The target is a GAF domain-containing protein from Chengkuizengella.

Target sequence: MGSLQPEIEKHLEGIRLLSSSDFAGFAILDHQEYIIRWKYVSGNRNDRYKRIKLRPGKGIAGQVIKHGRPVIFDSQYDKKLIDLREYPILLAESLEAVAAVPVTLKNAVAGVLMIGSRILRDFDKQTIELLESIAEQLGSMIQNYNSNDREIFQSLRKPNSNKTNRKLGG

Starting antibody Fv, with heavy chain (HC) and light chain (LC) each numbered sequentially: VH: QVQLQQPGAELVKPGASVKLSCKASGYISKNSIMHWVKQRPGRGLEWIGRITLLNDIAKYNEKFKSKATLTVDKPSSTAYMQLSSLTSEDSAVYYCARLYVLPVTGLDYWGQGTTLTVSS VL: QAVVTQESALTTSPGETVTLTCRSSTGAVKMSNFANWVQEKPDHLFTGLIGGTNTRLPGVPARFSGSLIGDKAALTITGAQTEDEAIYFCALQINDATVFGGGTKLTVL

Here is the predicted structure of the unmutated complex.
Amino acid sequence: MGSLQPEIEKHLEGIRLLSSSDFAGFAILDHQEYIIRWKYVSGNRNDRYKRIKLRPGKGIAGQVIKHGRPVIFDSQYDKKLIDLREYPILLAESLEAVAAVPVTLKNAVAGVLMIGSRILRDFDKQTIELLESIAEQLGSMIQNYNSNDREIFQSLRKPNSNKTNRKLGG
Amino acid sequence: QVQLQQPGAELVKPGASVKLSCKASGYISKNSIMHWVKQRPGRGLEWIGRITLLNDIAKYNEKFKSKATLTVDKPSSTAYMQLSSLTSEDSAVYYCARLYVLPVTGLDYWGQGTTLTVSS
Amino acid sequence: QAVVTQESALTTSPGETVTLTCRSSTGAVKMSNFANWVQEKPDHLFTGLIGGTNTRLPGVPARFSGSLIGDKAALTITGAQTEDEAIYFCALQINDATVFGGGTKLTVL
């Protein structure tokens, strides 16, 4: 089995192609640091995404992780209501429309899958449903991967809950 | 099980436009992208562009942006490519091909091609 | 503009293993370039063989396989047959474009 990274990148390019988008990204919440980072991307023009650090509730990825619901900024959204300084991925990649959905592992939000366009557009219901389907596939793939790559994603869970809560099992 | 049907030949005059068709003979998934490809004798394949069945958005090779226009009629399962301002350089065989994206992302079905001849 | 380069011609014999390669001018070929291999036989008969770099398309004989070897995509025919004599094109997804290679004429003697 190969590493998980090429398979994730394959899915990002796939959704970017199918949605006719300019950018796709997968952000991950590190539970130990409590920081969200854009870990994998497709269609990026630069490497600025690597320096973006967000807390839950902040930015697009932070809102998706905090609320467990899609965030869509498309042509129907009043741009005057958006402070672009709070959305660094939009600035970094010159995105004018985005759709982001949660990636879940066993009913817990583990990350965010996002597509973006550098030209203002709408994301219709079928596109959002496809994005959600790919997010589900990513979640399942991460859960079933080999132990080395699983260790990279173990911070997507609350790793200390069982340690602090209990000797019940143990 | 899907066949892509293209007319065998088209003869047109310089300066005219032509609309080439590519009809799918079965169900085509919305996870499909229809590609158009040009082949001239003794030369390889040139990618013209693609159109996504999900949202009808086309993307073009820069070389063909002013030459080709891609559309899809979903009820008839037919993709179209219009070529404008025809010259002898547009004489070629034109193929449609389906890219089935994820899990495989493969160009699995190809039309037999339309031979376009631009002649006065 | 990206250029995709293939061997112009290769010769093999029935039963031999032959490998065709596909190189990108923009860098190492990755899984996200979705390398495709397509066979052209006489009278413009195109058949898809490999998608997603390493996955055989339905109905394609098991002797055809796709992989990455070094910086290149590769098509390997294990146990070539006389009917495999054809032109083989690779195609790579590079940014917003699909880029075809020049094709490899495979002769099976």

Every structure and binding outcome here is a computed prediction, not a measurement.

What happens when HC L102F and LC Q93N are made together? HC Leu102, in CDR-H3, packs against target Gly14 and Ile134, while LC Gln93 grazes target Glu13 and Leu17.

Prediction: The modelled interaction gets stronger, and this design becomes the incumbent. HC Phe102 keeps the old contacts and adds target His11, Ile15 and Leu18, while LC Asn93 hydrogen-bonds to target Glu13. The ring probably fills a largely nonpolar patch better, though either mutation could be responsible.

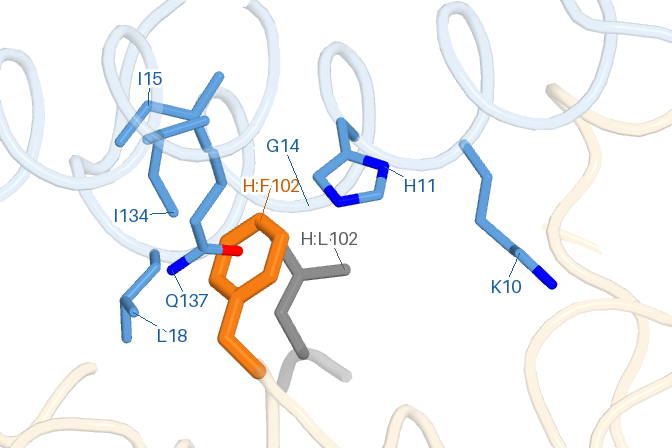
HC L102F near target His11, Gly14, Ile15, Leu18 and Ile134, with the old side chain gray, the new one orange and the target blue. Dashes in these pictures mark polar contacts in a single prediction; only those that persist from model to model count as bonds in the text.

How does the incumbent respond to HC R50F with LC D96Y? HC Arg50 sits near the like charge of target Arg16. LC Asp96 forms a salt bridge with that arginine but also lies near target Asp22.

Prediction: Affinity is expected to fall sharply. Both rings contact target Leu17, and LC Tyr96 hydrogen-bonds to the target's Ser21 backbone. However, the pose shifts, and HC Thr52 and Asn55 lose their bonds to target Ser20. Relieving repulsion apparently cannot repay these losses and the missing salt bridge.

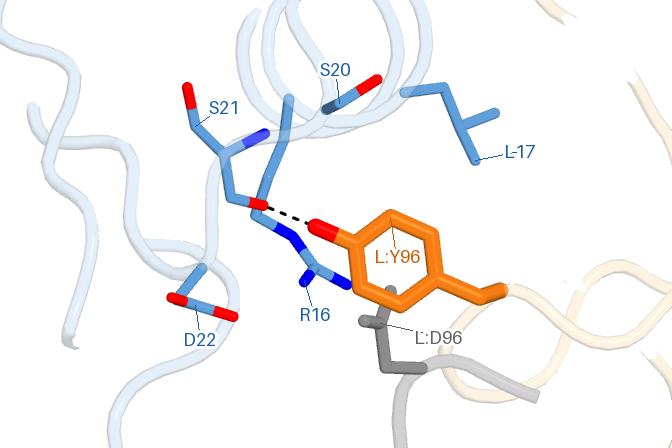
LC D96Y near target Arg16, Leu17, Ser21 and Asp22.

What about HC T52L with LC G52N? HC Thr52, in CDR-H2, rests on target Leu18 and hydrogen-bonds to target Ser20. LC Gly52 only brushes target Lys10.

Prediction: The modelled interface deteriorates badly. The antibody adopts a different pose, where neither new residue holds a steady contact. Extra bulk at either position, or the lost hydroxyl, may disfavor the original fit.

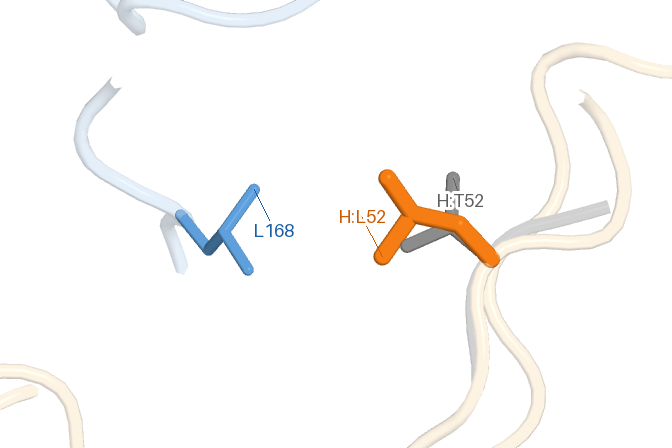
HC T52L near target Leu168, with the incumbent overlaid on the variant.

What follows from HC K30R and HC L54K? HC Lys30 lightly touches target Leu18, and HC Leu54 lies against it.

Prediction: By the model, this variant is much less likely to bind. No reliable pose emerges, leaving no contacts to interpret. Placing a charge against a nonpolar leucine is one plausible cost.

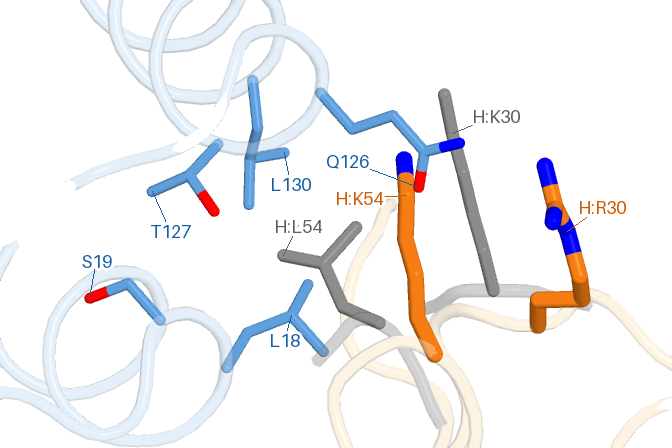
HC L54K and K30R set on the incumbent's pose, near target Leu18, Gln126 and Leu130.

Where do HC N31Y and HC I57L lead? HC Asn31, in CDR-H1, contacts target Leu18, and HC Ile57 leans on target Ser20.

Prediction: The modelled interaction gets weaker. HC Tyr31 adds target Leu130 and HC Leu57 keeps its contact, but HC Leu54, HC Phe102 and LC Met31 lose target Leu18, Ile15 and Lys10, respectively. A local gain seems to cost packing elsewhere.

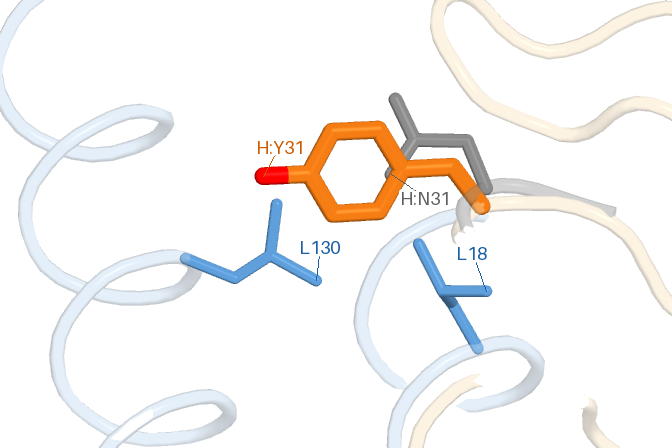
HC N31Y beside target Leu18 and Leu130.

Suppose the trial is HC I57V with HC F102Y: what then? HC Ile57 touches target Ser20, and HC Phe102 nestles among target His11, Gly14, Ile15, Leu18 and Ile134.

Prediction: The pair is expected to reduce affinity greatly. HC Val57 still meets target Ser20, and HC Tyr102 hydrogen-bonds to the backbone of target His11 and Ile15. Yet packing on that isoleucine goes, as does HC Asn55's bond to the target's Ser19 backbone. A hydroxyl may cost more to bury here than its bonds return.

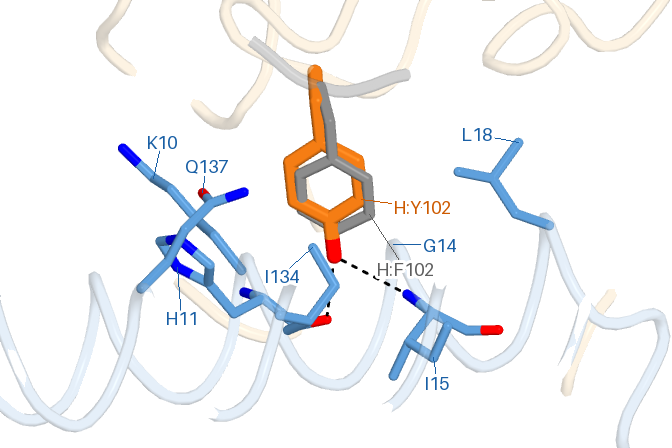
HC F102Y among target His11, Gly14, Ile15, Leu18 and Ile134.

How do HC T52S and HC Y100Q fare? HC Thr52 engages target Leu18 and Ser20, whereas HC Tyr100 has no consistent target contact.

Prediction: The modelled interface improves, giving a new incumbent. HC Ser52 hydrogen-bonds to the target's Leu18 backbone, and HC Leu54 reaches target Leu130. Dropping a methyl while keeping the hydroxyl may let the loop settle. HC Gln100 makes no steady contact, but could help indirectly.

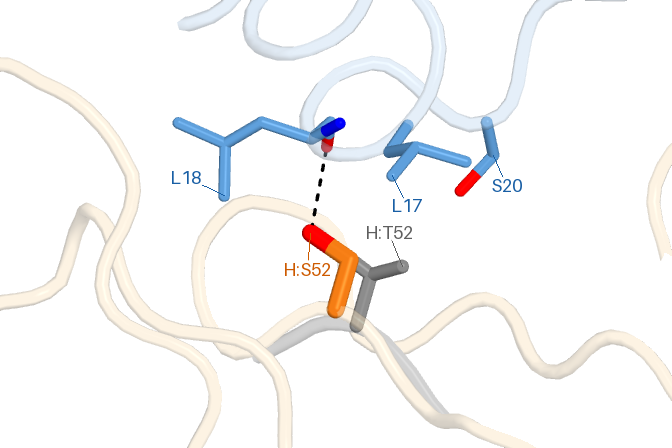
HC T52S beside target Leu17, Leu18 and Ser20.

What is the effect of HC I33Y plus HC I57S? HC Ile33 covers target Leu17 and Leu18, and HC Ile57 contacts target Ser20.

Prediction: Computed binding becomes far weaker. The antibody docks differently, with HC Tyr33 against target Arg69 and HC Ser57 lacking a steady partner. The original site may depend on the compact, nonpolar shape of one or both isoleucines.

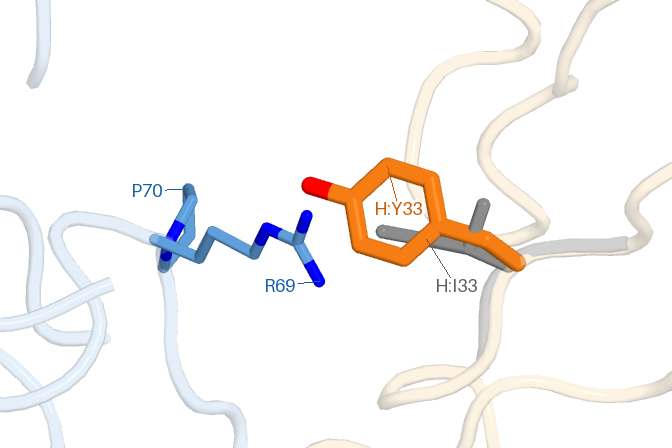
HC I33Y near target Arg69 and Pro70, with the incumbent overlaid on the variant.

And HC V101L with LC N93Y? HC Val101 sits against target Gly14 and Leu18, while LC Asn93 hydrogen-bonds to target Glu13.

Prediction: The model makes this design less likely to bind. HC Leu101 keeps only target Leu18, and HC Leu54 leaves target Leu130. LC Tyr93 trades the hydrogen bond for packing on target Glu13 and Leu17, suggesting that added surface cannot replace a well-placed polar group.

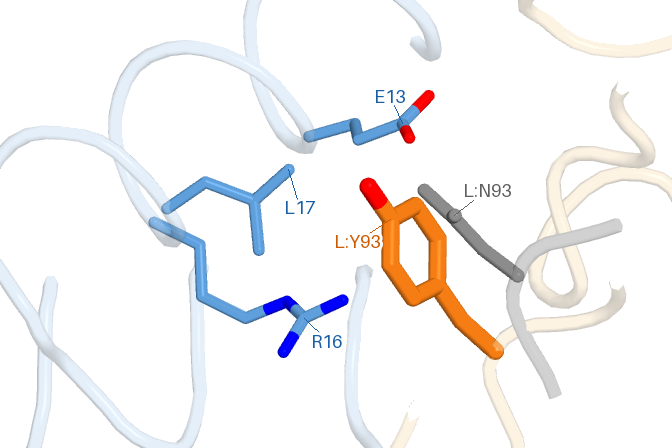
LC N93Y beside target Glu13, Arg16 and Leu17.

What if HC S52P, L99W, F102Y and T105V arrive together? HC Ser52 bonds to the target's Leu18 backbone, and HC Phe102 occupies the patch around target Ile15. HC Leu99 and Thr105 skim target Leu17 and Lys10, respectively.

Prediction: A large drop in affinity is expected. HC Pro52 packs against target Leu18 without the hydrogen bond, HC Trp99 meets target Leu17, and HC Val105 remains peripheral. HC Tyr102 again swaps packing on target Ile15 for backbone bonds. Tyrosine is a recurring suspect, though never tested alone.

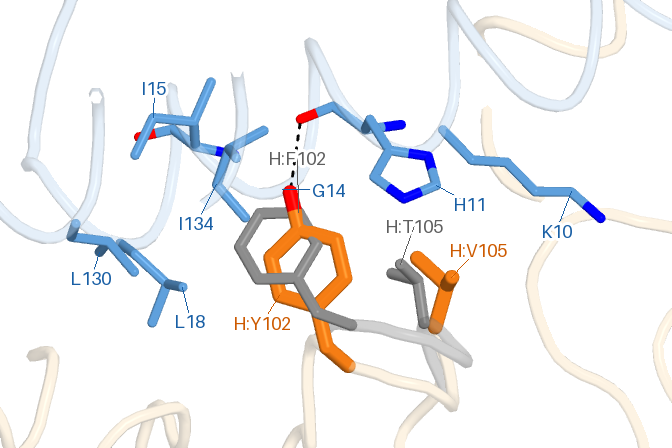
HC F102Y and T105V near target Lys10, His11, Ile15 and Ile134.

What comes of HC S52G, L54V, I57R and V101I? HC Ser52, Leu54 and Val101 all engage target Leu18, with the latter two also touching target Leu130 and Gly14, respectively. HC Ile57 rests on target Ser20.

Prediction: The modelled interaction gets much weaker, and no dependable pose is found. Reshaping so much around target Leu18 may spoil the fit, but no single mutation can be blamed.

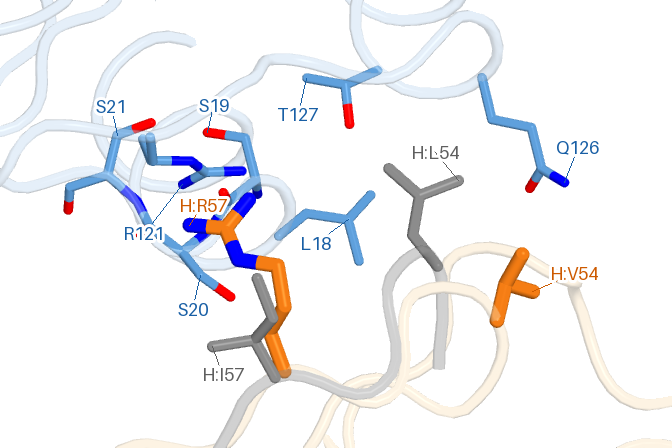
HC L54V and I57R set on the incumbent's pose, near target Leu18, Ser20 and Arg121.

How does HC V101D with LC N54T compare? HC Val101 contacts target Gly14 and Leu18, and LC Asn54, in CDR-L2, hydrogen-bonds to target Lys10.

Prediction: The modelled interface deteriorates. In a different pose, HC Asp101 touches target His67 and forms a salt bridge with target Arg69, while LC Thr54 has no steady contact. A carboxylate probably suits the original nonpolar spot poorly.

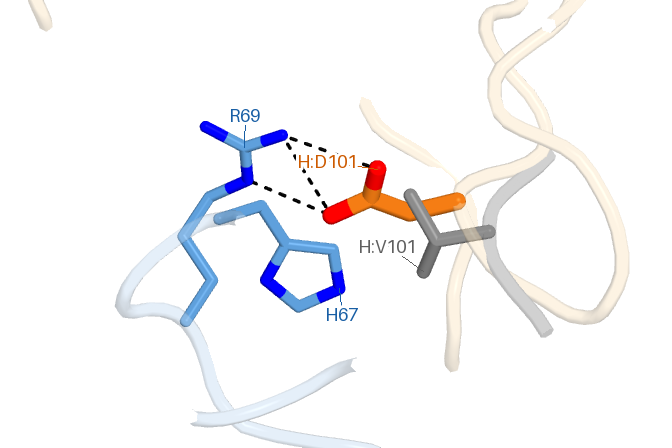
HC V101D near target His67 and Arg69, with the incumbent overlaid on the variant.

What do HC K30R and HC S52I do? HC Lys30 grazes target Leu18 and Gln126, and HC Ser52 bonds to the target's Leu18 backbone.

Prediction: Binding is far less likely, by the model. HC Arg30 gains a salt bridge to target Glu129, but HC Ile52 offers target Leu18 only packing. HC Leu54 loses that leucine, and HC Asn55 loses its bond to target Ser19. Along with the leucine, proline and glycine variants, this suggests that HC position 52 prefers a small hydroxyl-bearing residue.

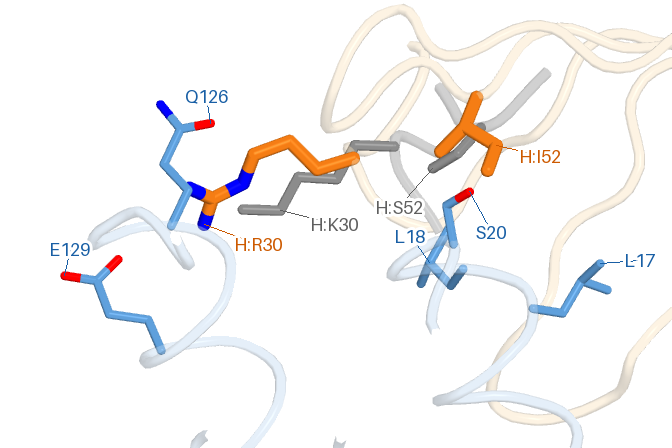
HC S52I and K30R near target Leu18, Ser20 and Glu129.

What results from HC N31R with LC M31A, S32T and T55N? HC Asn31 touches target Leu18, and LC Met31 touches target Pro6. LC Ser32 has no steady partner, and LC Thr55 hydrogen-bonds to target Lys10.

Prediction: These mutations are expected to enhance affinity, and the variant becomes the incumbent. HC Arg31 lies along target Leu18 and Leu130 and hydrogen-bonds to target Ser133. Its flexible stem and polar tip may suit this edge better than tyrosine's ring, though credit cannot be separated. LC Ala31 retains target Pro6, and LC Thr32 gains target Glu9 and Ser42. LC Asn55 only brushes target Lys10, which now bonds to the LC Gly52 backbone.

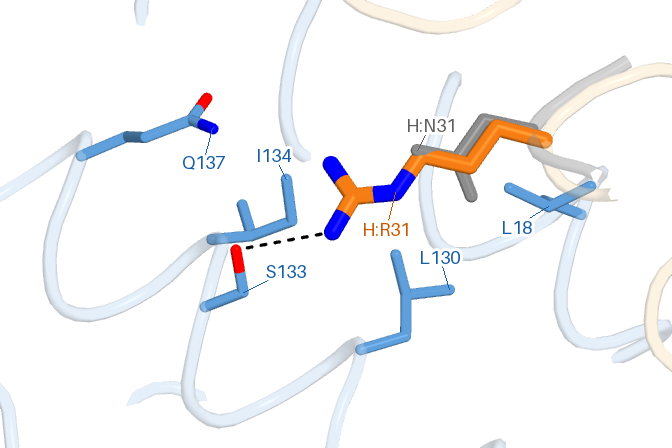
HC N31R beside target Leu18, Leu130 and Ser133.

How about HC R31Y and I33Y with LC T32Y and D96E? HC Arg31 engages target Leu18, Leu130 and Ser133, and HC Ile33 covers target Leu17 and Leu18. LC Thr32 meets target Glu9 and Ser42, while LC Asp96 pairs with target Arg16, near target Asp22.

Prediction: The modelled interface deteriorates severely, with no trustworthy pose. Glutamate preserves the charge, so crowding by the rings or the longer acid is a possible, unconfirmed cause.

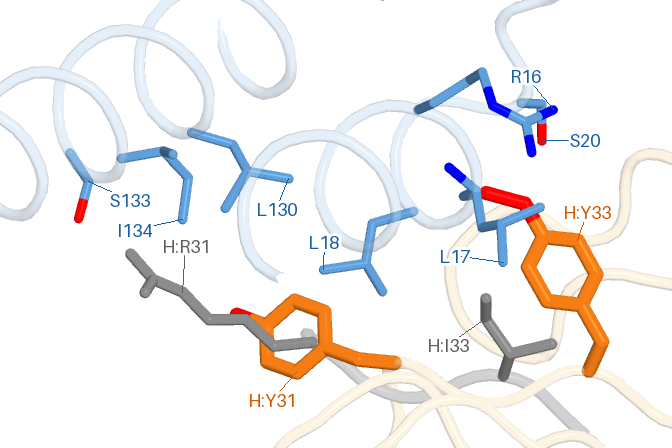
HC R31Y and I33Y near target Leu17, Leu18, Leu130 and Ser133.

The best design overall carries HC N31R, T52S, Y100Q and L102F with LC M31A, S32T, T55N and Q93N. Its interface is confidently modelled, and its predicted binding is far stronger than the starting design's.

Final sequence: VH: QVQLQQPGAELVKPGASVKLSCKASGYISKRSIMHWVKQRPGRGLEWIGRISLLNDIAKYNEKFKSKATLTVDKPSSTAYMQLSSLTSEDSAVYYCARLQVFPVTGLDYWGQGTTLTVSS VL: QAVVTQESALTTSPGETVTLTCRSSTGAVKATNFANWVQEKPDHLFTGLIGGTNNRLPGVPARFSGSLIGDKAALTITGAQTEDEAIYFCALNINDATVFGGGTKLTVL

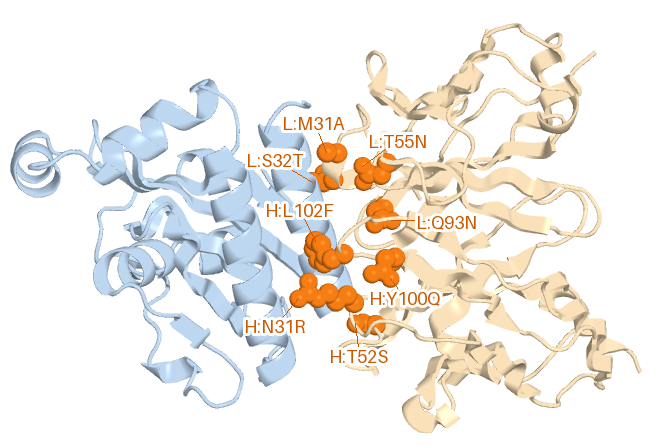
The final complex, with the target pale blue, the binder pale orange and the mutated side chains as orange spheres.

So what does this target want? The predictions favor nonpolar packing around target Gly14, Leu17, Leu18, Leu130 and Ile134, supplied by HC Phe102 and the aliphatic HC Ile33, Leu54 and Val101, with HC Ile57 against target Ser20.

Around that core, they favor precisely placed polar groups. HC Ser52 and Asn55 bond to the target's Leu18 to Ser20 stretch, and HC Arg31 reaches target Ser133. The amides of LC Asn54 and Asn93 meet target Lys10 and Glu13, while HC Lys59 and LC Asp96 pair with target Asp22 and Arg16.

They disfavor designs with tyrosine at HC 31, 33 or 102, no hydroxyl at HC 52, charge at HC 54 or 101, or a replacement for HC Ile57 or LC Asp96. Since mutations always came in groups, each preference is an inference, and a new contact that displaces established ones tends to be a poor trade.